# Substitutions in an antibody against an actinomycete histidine kinase

A proline followed by three glycines marks this site on a histidine kinase from Actinomycetes. It forms a loop with little side-chain cover, beside strands that mix small hydrophobic residues with charged ones. All structures and binding effects here are model predictions, and experiments might show otherwise.

The target sequence, possibly a single domain, is: MEPAPGLERLAELVDRFAGGDVEITLRREGEPDGVSPVVGLAVYRIVQEALTNVVKHSGARHAAVSVVRRDGRLTVEVVDDGPSATPPASGGFGPAGMRERAAAAGGRIDYGPLPGGGYRVRAELPARGDNGGERP

The starting antibody Fv is: VH: EVQLQQSGAELVRAGSSVKMSCKASGYTFTYHYLNWVKQRPGQGLEWIGYIFPRDGVTKYNEKFKGKTTLTVDKSSSTAYMQLRSLTSEDSAVYFCARYTLLDVTLVMDYWGQGTTLTVSS VL: DIQMTQTTSSLSASLGDRVTISCRASQDIFNSLNWYQQKPDGTVKLLIYYASKLHSGVPSRFSGSGSGTDYSLTISNLEQEDIATYFCQQGYRSSLTFGGGTKLEIK

The predicted pose of the binder on its target:
């Protein structure tokens, strides 16, 4: 079997969703070095589930993916502008599955409808403390 | 260029209703929320609610439920806000603003010029 | 609802000064914080989004900072056109809420 996907495969993942009715952007900041395989996989799967919900359920025209590494932490956000706030059925791993994946990687996740419209998934995960010897 | 042209100033009697408009141009009207914001003289900004023109989906600040109805006419790219049972507390400037996704943040990136409402007794 | 507090309602400064306007949220808003400028004629424009990102066309003398519950807007090299009222706004939870505004005057 191929190795589990990580941060290096995010652009390919986003591109797979980009051919439809939703315009999707990806922004990455910070060095990818020293992100553990567990964290990399968690990010990949959280983004995959969030984008699946955008494309299949949200009614959005635009979505954005942001992955920022700062101070030994990795912040991942997926935001769409869709009017739908209903969580999907658990046929994918859904909101509970995203929470479990974030927790298994030592992180936390917040998700829900935004007050002015749209939906946000935000996860914070440790990158395992490899920022020039800094420790969280 | 994105423009939101709001209807002109209104002077109305207490107890009546008023309907004001916000005509959009320079973008695809059905792709972005429109928000409405109230500003009383010398006071801050207060969010009223939004409408998503494609579907007519609305959300209201709880304070304005029952006072306000938001609608759109997609064919003219125009949003409307109706205020009912007017009192002197409804005297304010009312803004419409386009609400759009910039990066991972939804923002009011373009604002109309505002409509001044004066409620007389 | 999340309360947004700008404790300074009015601020006077001289041309060329560096000015900082503060905004505090009643809970963590995870950088879901925007800044708007309202000119004396009533015109409102977006300045800063996501706490620190500069909107297109906004002069680089404007900057935003902060995290958690405490956020700031800084204007370096204050110019006459910066006479305005500045509002912070959160978009994290419940409803959209604004700070009370800080009116900036040039003395």
């Amino acid at each position: 079997m191929e190795p589990a996907p990580g941060l290096e495969r995010l652009a390919e993942l986003v591109d797979r969703f980009a051919g439809g009715d939703v315009e999707i952007t990806l922004r990455r900041e910070g060095e990818p070095d020293g992100v553990s395989p567990v964290v990399g996989l968690a990010v990949y799967r959280i983004v995959q589930e969030a984008l699946t919900n955008v494309v299949k359920h949200s009614g959005a025209r635009h979505a954005a993916v942001s992955v920022v590494r700062r101070d030994g932490r990795l912040t991942v956000e997926v935001v769409d502008d869709g009017p739908s706030a209903t969580p999907p059925a658990s046929g994918g791993f859904g909101p509970a599955g995203m929470r479990e994946r974030a927790a298994a990687a030592g992180g936390r996740i917040d998700y829900g409808p935004l007050p002015g419209g749209g939906y946000r998934v935000r996860a914070e995960l440790p990158a395992r403390g490899d920022n020039g010897g800094e420790r969280p | 260029e994105v423009q939101l042209q709001q209807s002109g100033a209104e002077l109305v009697r207490a107890g009546s209703s008023v309907k004001m408009s916000c005509k959009a141009s320079g973008y695809t009207f059905t792709y972005h929320y429109l928000n409405w914001v109230k500003q009383r003289p010398g006071q801050g900004l207060e969010w009223i609610g939004y409408i998503f023109p494609r579907d007519g989906v609305t959300k209201y600040n709880e304070k304005f439920k029952g006072k306000t109805t938001l609608t759109v006419d997609k064919s003219s790219s125009t949003a409307y806000m109706q205020l009912r049972s007017l009192t002197s507390e409804d005297s304010a400037v009312y803004f419409c603003a386009r609400y759009t996704l910039l990066d991972v943040t939804l923002v009011m990136d373009y604002w109309g010029q505002g409509t001044t409402l004066t409620v007389s007794s | 609802d999340i309360q947004m507090t700008q404790t300074t309602s009015s601020l006077s400064a001289s041309l060329g000064d560096r000015v900082t306007i503060s905004c505090r949220a009643s809970q963590d808003i995870f950088n879901s914080l925007n800044w708007y400028q309202q000119k004396p004629d009533g015109t409102v424009k977006l300045l800063i989004y996501y706490a620190s990102k500069l909107h297109s066309g906004v002069p680089s003398r404007f900057s935003g900072s902060g995290s958690g519950t405490d956020y700031s807007l800084t204007i370096s090299n204050l110019e006459q056109e910066d006479i305005a009222t500045y509002f912070c706004q959160q978009g994290y939870r419940s409803s959209l809420t604004f700070g009370g505004g800080t009116k900036l005057e040039i003395k």

Heavy- and light-chain residues carry the prefixes H: and L:, and target residues carry none. Numbering runs sequentially along each chain and follows no antibody scheme. Each mutant is made from the running best, initially the starting Fv, and compared with it.

1. H:R54 hydrogen-bonds to the backbone of G59, and L:F30 rests against R122. What does H:R54F/L:F30E do? Predicted binding is greatly reduced, and the starting Fv stays. The mutant has no reliable pose from which to read contacts. Phenylalanine cannot replace arginine's hydrogen bond, and glutamate removes an aromatic face, but either substitution could be responsible.

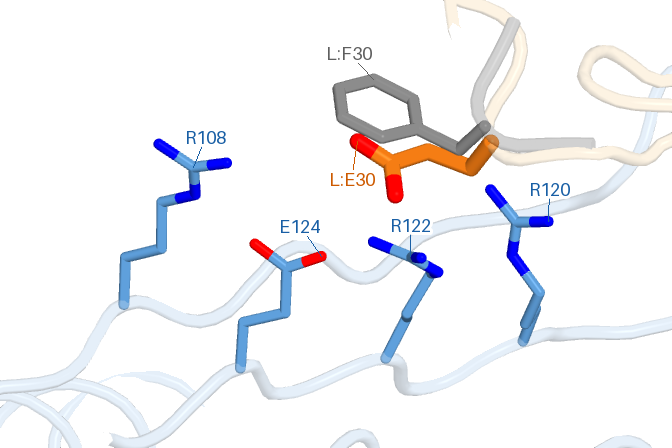
L:F30E is overlaid on the earlier pose near R108, R120, R122 and E124, with the old side chain gray, the new one orange and target residues blue. Only one of the repeated predictions is pictured each time, with dashes for its possible hydrogen bonds; the text follows the consensus of the predictions, so the two can differ.

2. H:F52 lies against P83, while H:V104 touches A64, S66, E77 and V79 on the strands. How does H:F52Y/H:V104S fare? It scores far below the running best and cannot be placed with confidence. A small, polar serine probably covers the strands less well than valine, though the added tyrosine hydroxyl may also matter.

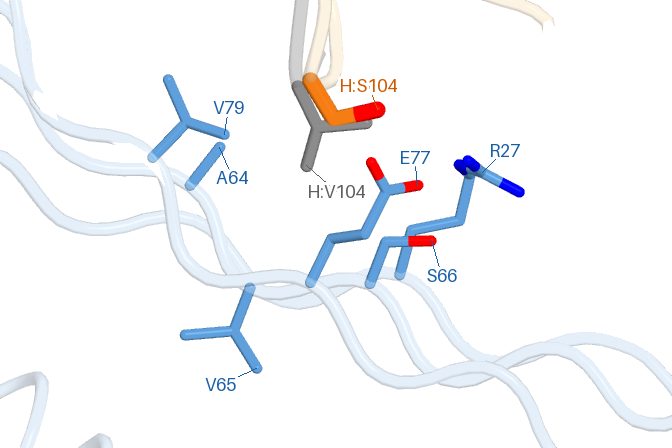
H:V104S is overlaid on the earlier pose beside A64, S66, E77 and V79.

3. L:G91, in the third light-chain loop, only grazes L114 and P115. What follows from L:G91L? The substitution is predicted to be beneficial and enters the running best. Leucine brushes the same residues and R120, which hardly explains the gain. It may fill space within the antibody or steady its loop.

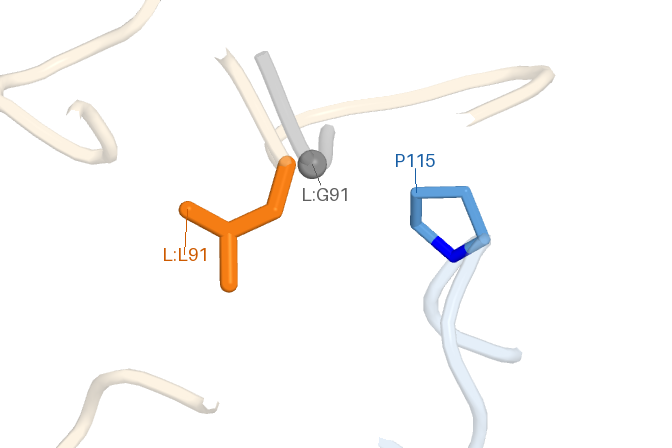
L:G91L is shown with P115.

4. L:L91 lightly touches L114, P115 and R120, and L:L96 sits against P115 and G116. What is the effect of L:L91I/L:L96F? The pair is predicted to be strongly deleterious and is dropped. Both positions keep their partners, while H:R54 comes near the like-charged R61. The changed branching or the larger ring might shift the fit, but the contacts give no clear cause.

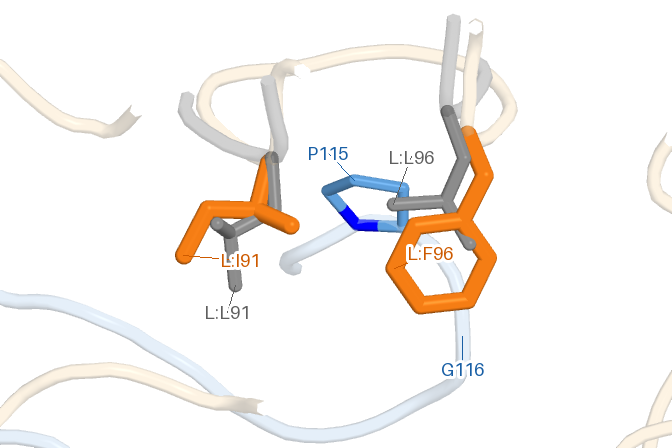
L:L91I and L:L96F appear beside P115 and G116.

5. H:Y33 hydrogen-bonds to the backbone of G82 and G118 and leans on G117, while L:L96 covers P115 and G116. Where does H:Y33I/L:L96V score? It scores above the running best, and both substitutions are kept. H:I33 only skims the two target loops, and L:V96 retains P115. Elsewhere, H:Y99 gains a hydrogen bond to the G117 backbone, H:V57 meets P83 and H:L101 meets A64. Smaller side chains may let their neighbours settle closer, although neither substitution is tested alone.

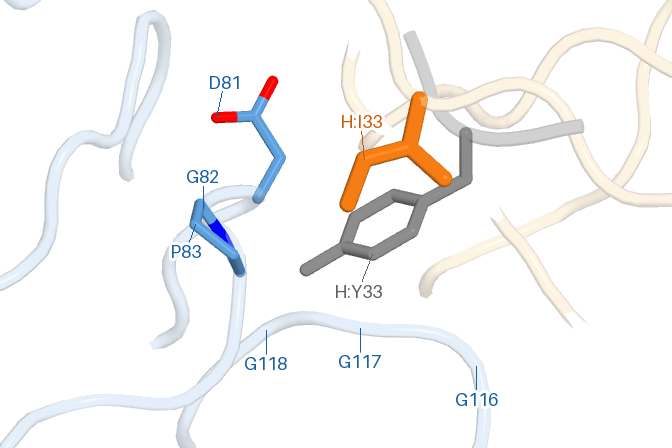
H:Y33I is shown with D81, G82, P83 and G116 to G118.

6. L:F30 contacts R122, and L:S94 just reaches P115. What happens with L:F30S/L:S94G? Predicted binding is sharply reduced, so the running best stands. No dependable pose emerges. Losing the ring or loosening the third light-chain loop with glycine could each contribute, and this mutant cannot separate them.

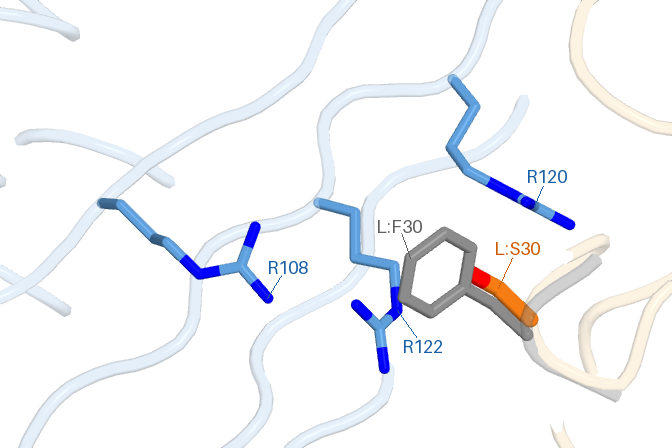
L:F30S is overlaid on the earlier pose near R108, R120 and R122.

7. L:S32 makes a hydrogen bond with R120. How does L:S32E compare? It is predicted to be neutral and is not kept. Glutamate forms a salt bridge with R120 but also sits near the acidic E77. The L:Y50 hydrogen bond to E77 disappears, as does the contact between L:F30 and R122. These costs plausibly cancel the new attraction.

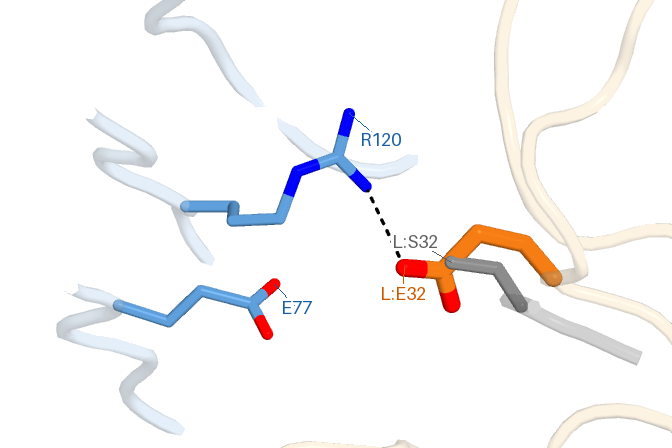
L:S32E is shown with E77 and R120.

8. H:Y99 lies against G116 and G117 and hydrogen-bonds to their backbone, while L:S32 bonds to R120. What comes of H:Y99L/L:S32L? Predicted binding is improved, and this mutant becomes the running best. H:L99 rests on G117 and L:L32 on R120, whose long side chain offers nonpolar surface. H:N35 now bonds to the G116 backbone, H:I33 meets G82 and H:L106 meets V79, though L:F30 leaves R122. Closer packing and a replacement backbone bond probably outweigh the losses, with the credit belonging to the pair.

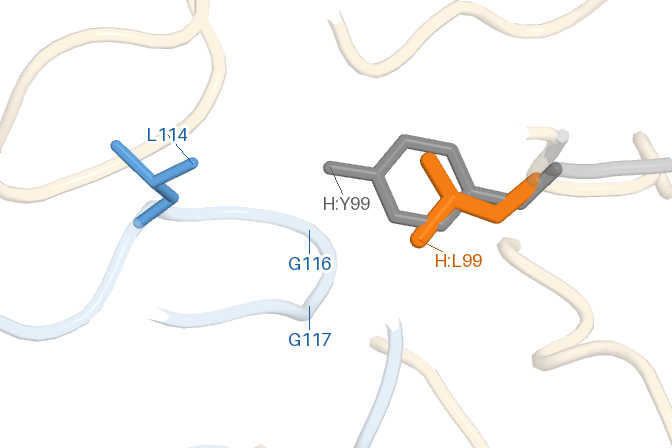
H:Y99L is shown with L114, G116 and G117.

9. L:R93 forms a salt bridge with D110. What does L:R93S do? The mutant scores below the running best and is set aside. Serine makes only a glancing contact with P115, and H:I33 loses its contact with G82. The missing charge pair is a likely cost in this setting.

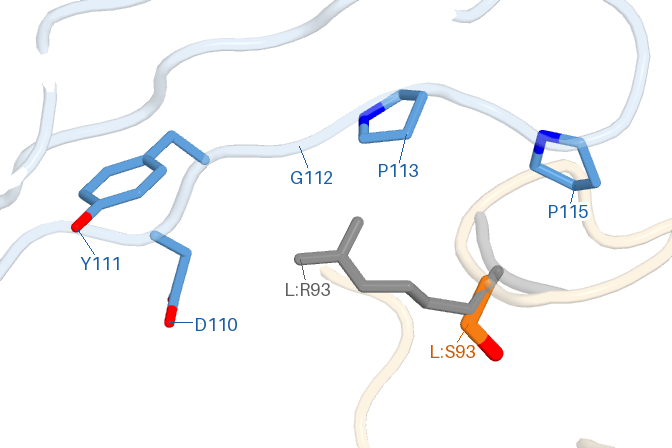
L:R93S is shown with D110, Y111, P113 and P115.

10. Neither H:D55 nor L:N31 touches the target consistently. What is the result of H:D55N/L:N31D? Predicted binding is essentially unchanged, and neither substitution is carried forward. H:N55 brushes P83, while L:D31 remains out of steady contact. Swapping acid and amide at the margins seems to matter little.

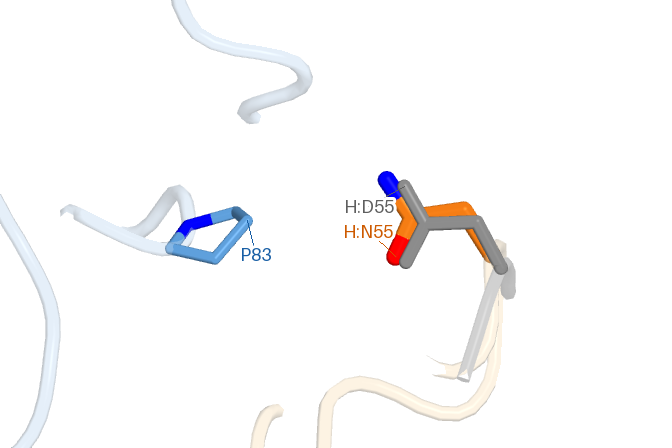
H:D55N is shown with P83.

11. D110 takes a hydrogen bond from L:Y92 and a salt bridge from L:R93. How does L:Y92F/L:R93E fare? It is predicted to be highly deleterious and is discarded. L:F92 skims L114 and R120, and L:E93 skims P115. H:Y50 gains a bond to S84 and L:F30 regains R122, but H:Y31 loses its bond to R61. The likeliest cost is that D110 loses both partners, with an acid now replacing the base.

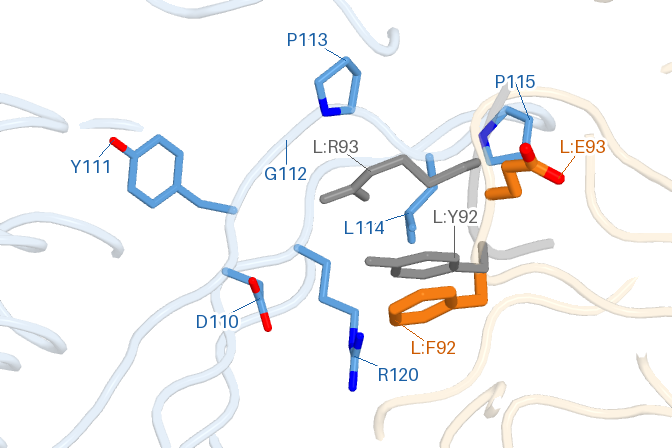
L:Y92F and L:R93E appear with D110, L114, P115 and R120.

12. L:S94 has only a faint contact with P115. What does L:S94G do alone? It scores far below the running best, which is retained, and its pose is uncertain. So light a contact cannot explain the drop. Glycine may change the shape or mobility of the loop as it presents L:Y92 and L:R93 to D110.

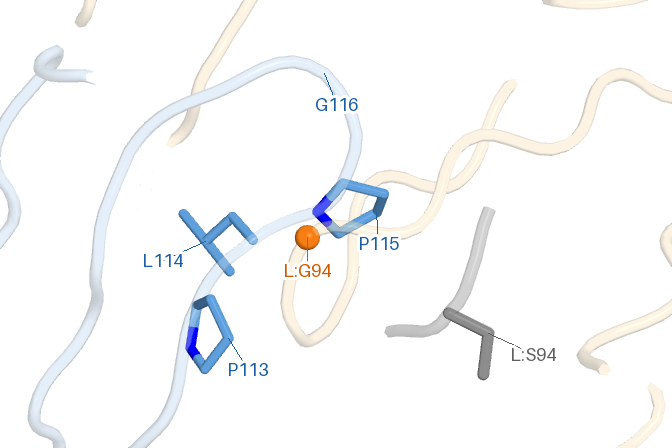
L:S94G is overlaid on the earlier pose beside P113, L114, P115 and G116.

13. L:L91 grazes L114 and P115, and L:S94 grazes P115. Where does L:L91F/L:S94G land? Predicted binding is greatly reduced, and the pair is dropped. Both positions keep their light contacts, with L:F91 also reaching G117, but H:I33 loses G82 and H:V104 loses V79. Since L:S94G alone is similarly costly, the phenylalanine cannot be blamed on this evidence.

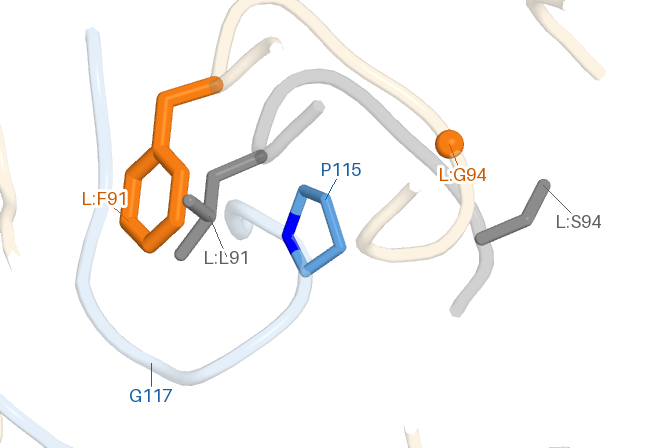
L:L91F and L:S94G appear with P115 and G117.

14. H:N35 sits against G116 and bonds to its backbone, while L:Y92 bonds to D110. What follows from H:N35T/L:Y92R? The mutant scores well below the running best, with no trustworthy pose, and is not kept. Threonine may be too short to reach G116. Arginine could pair with D110, but it would also bring positive charge near R120. Either explanation remains possible.

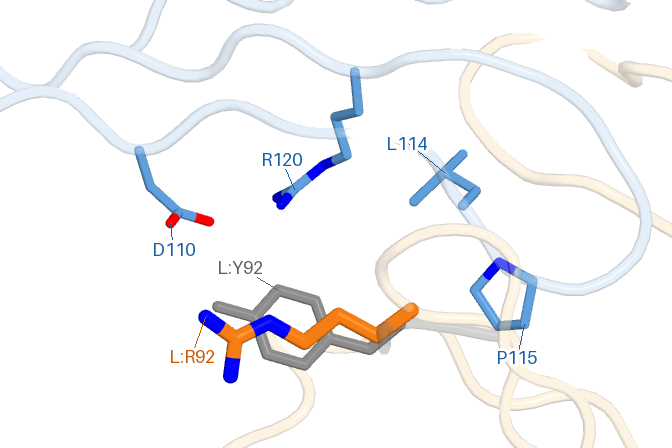
L:Y92R is overlaid on the earlier pose near D110, L114, P115 and R120.

15. L:R93 pairs with D110, and L:S94 lightly touches P115. What happens when L:R93S/L:S94G combines two earlier substitutions? The combination is predicted to be neutral, leaving the running best in place. The salt bridge is gone, and both new residues merely brush P115. Each substitution is deleterious alone, so their effects do not add, and the contacts do not say why. The loop may adapt differently without arginine, or the predictions may be unsteady here.

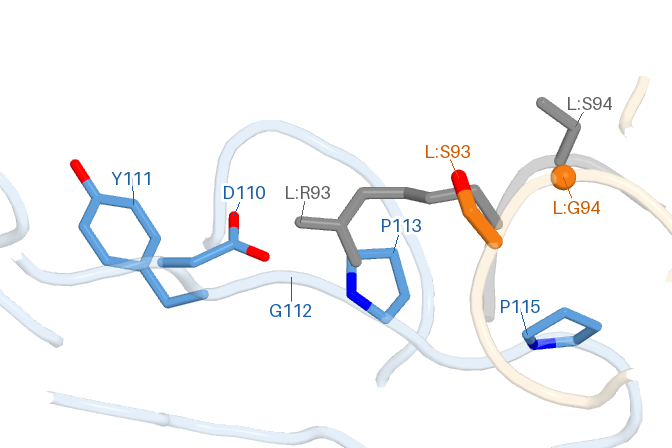
L:R93S and L:S94G appear with D110, Y111, P113 and P115.

16. L:F30 now makes only a passing contact with R120. How does L:F30S compare? It scores about level with the running best and is not adopted. Serine hydrogen-bonds to R120 through both backbone and side chain, while H:I33 loses G82, perhaps an even trade. This points toward L:S94G as the problem in mutant 6, although that mutant had a different background.

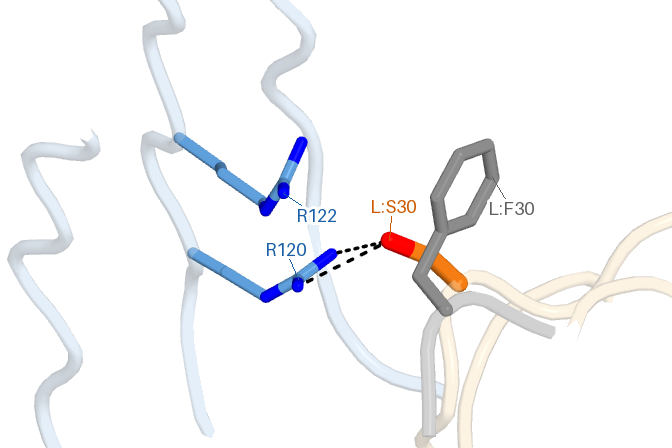
L:F30S is shown with R120 and R122.

The best design overall is mutant 8, which carries H:Y33I/H:Y99L/L:S32L/L:G91L/L:L96V. It scores far above the starting Fv, and its interface is predicted with confidence.

Its sequence is: VH: EVQLQQSGAELVRAGSSVKMSCKASGYTFTYHILNWVKQRPGQGLEWIGYIFPRDGVTKYNEKFKGKTTLTVDKSSSTAYMQLRSLTSEDSAVYFCARLTLLDVTLVMDYWGQGTTLTVSS VL: DIQMTQTTSSLSASLGDRVTISCRASQDIFNLLNWYQQKPDGTVKLLIYYASKLHSGVPSRFSGSGSGTDYSLTISNLEQEDIATYFCQQLYRSSVTFGGGTKLEIK

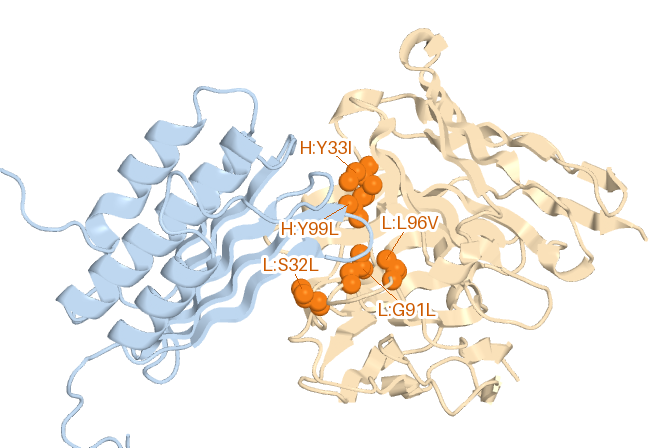
The final complex shows the target in pale blue, the binder in pale orange and the side chains that differ from the start as orange spheres.

Around the target's proline and glycine loop, the predictions favor medium-sized aliphatic side chains: H:I33, H:L99, L:L91 and L:V96. Only L:L91 is shown to help by itself, as the others arrive in pairs. H:N35 supplies a hydrogen bond to the G116 backbone, with the aromatic H:W47 and H:Y50 alongside.

On the strands, the modelled interface uses hydrophobic H:L101, H:V104 and H:L106 around A64 and V79, and L:L32 against R120. At the neighbouring loops, H:F52 and H:V57 cover P83, while H:Y31 and H:R54 bond to R61 and G59. The acidic H:D103 pairs with R27, and D110 is best served by the hydroxyl of L:Y92 and the positive charge of L:R93. Most of these are supported by contacts or paired substitutions rather than single tests.

The predictions argue against changing L:R93 to serine or L:S94 to glycine singly, even though the two together are neutral, and against removing both partners of D110. Phenylalanine at L:91 or L:96 and serine at H:104 occur only in low-scoring pairs, so they call for caution. Extra polar contacts to R120 from L:30 or L:32 bring no predicted gain.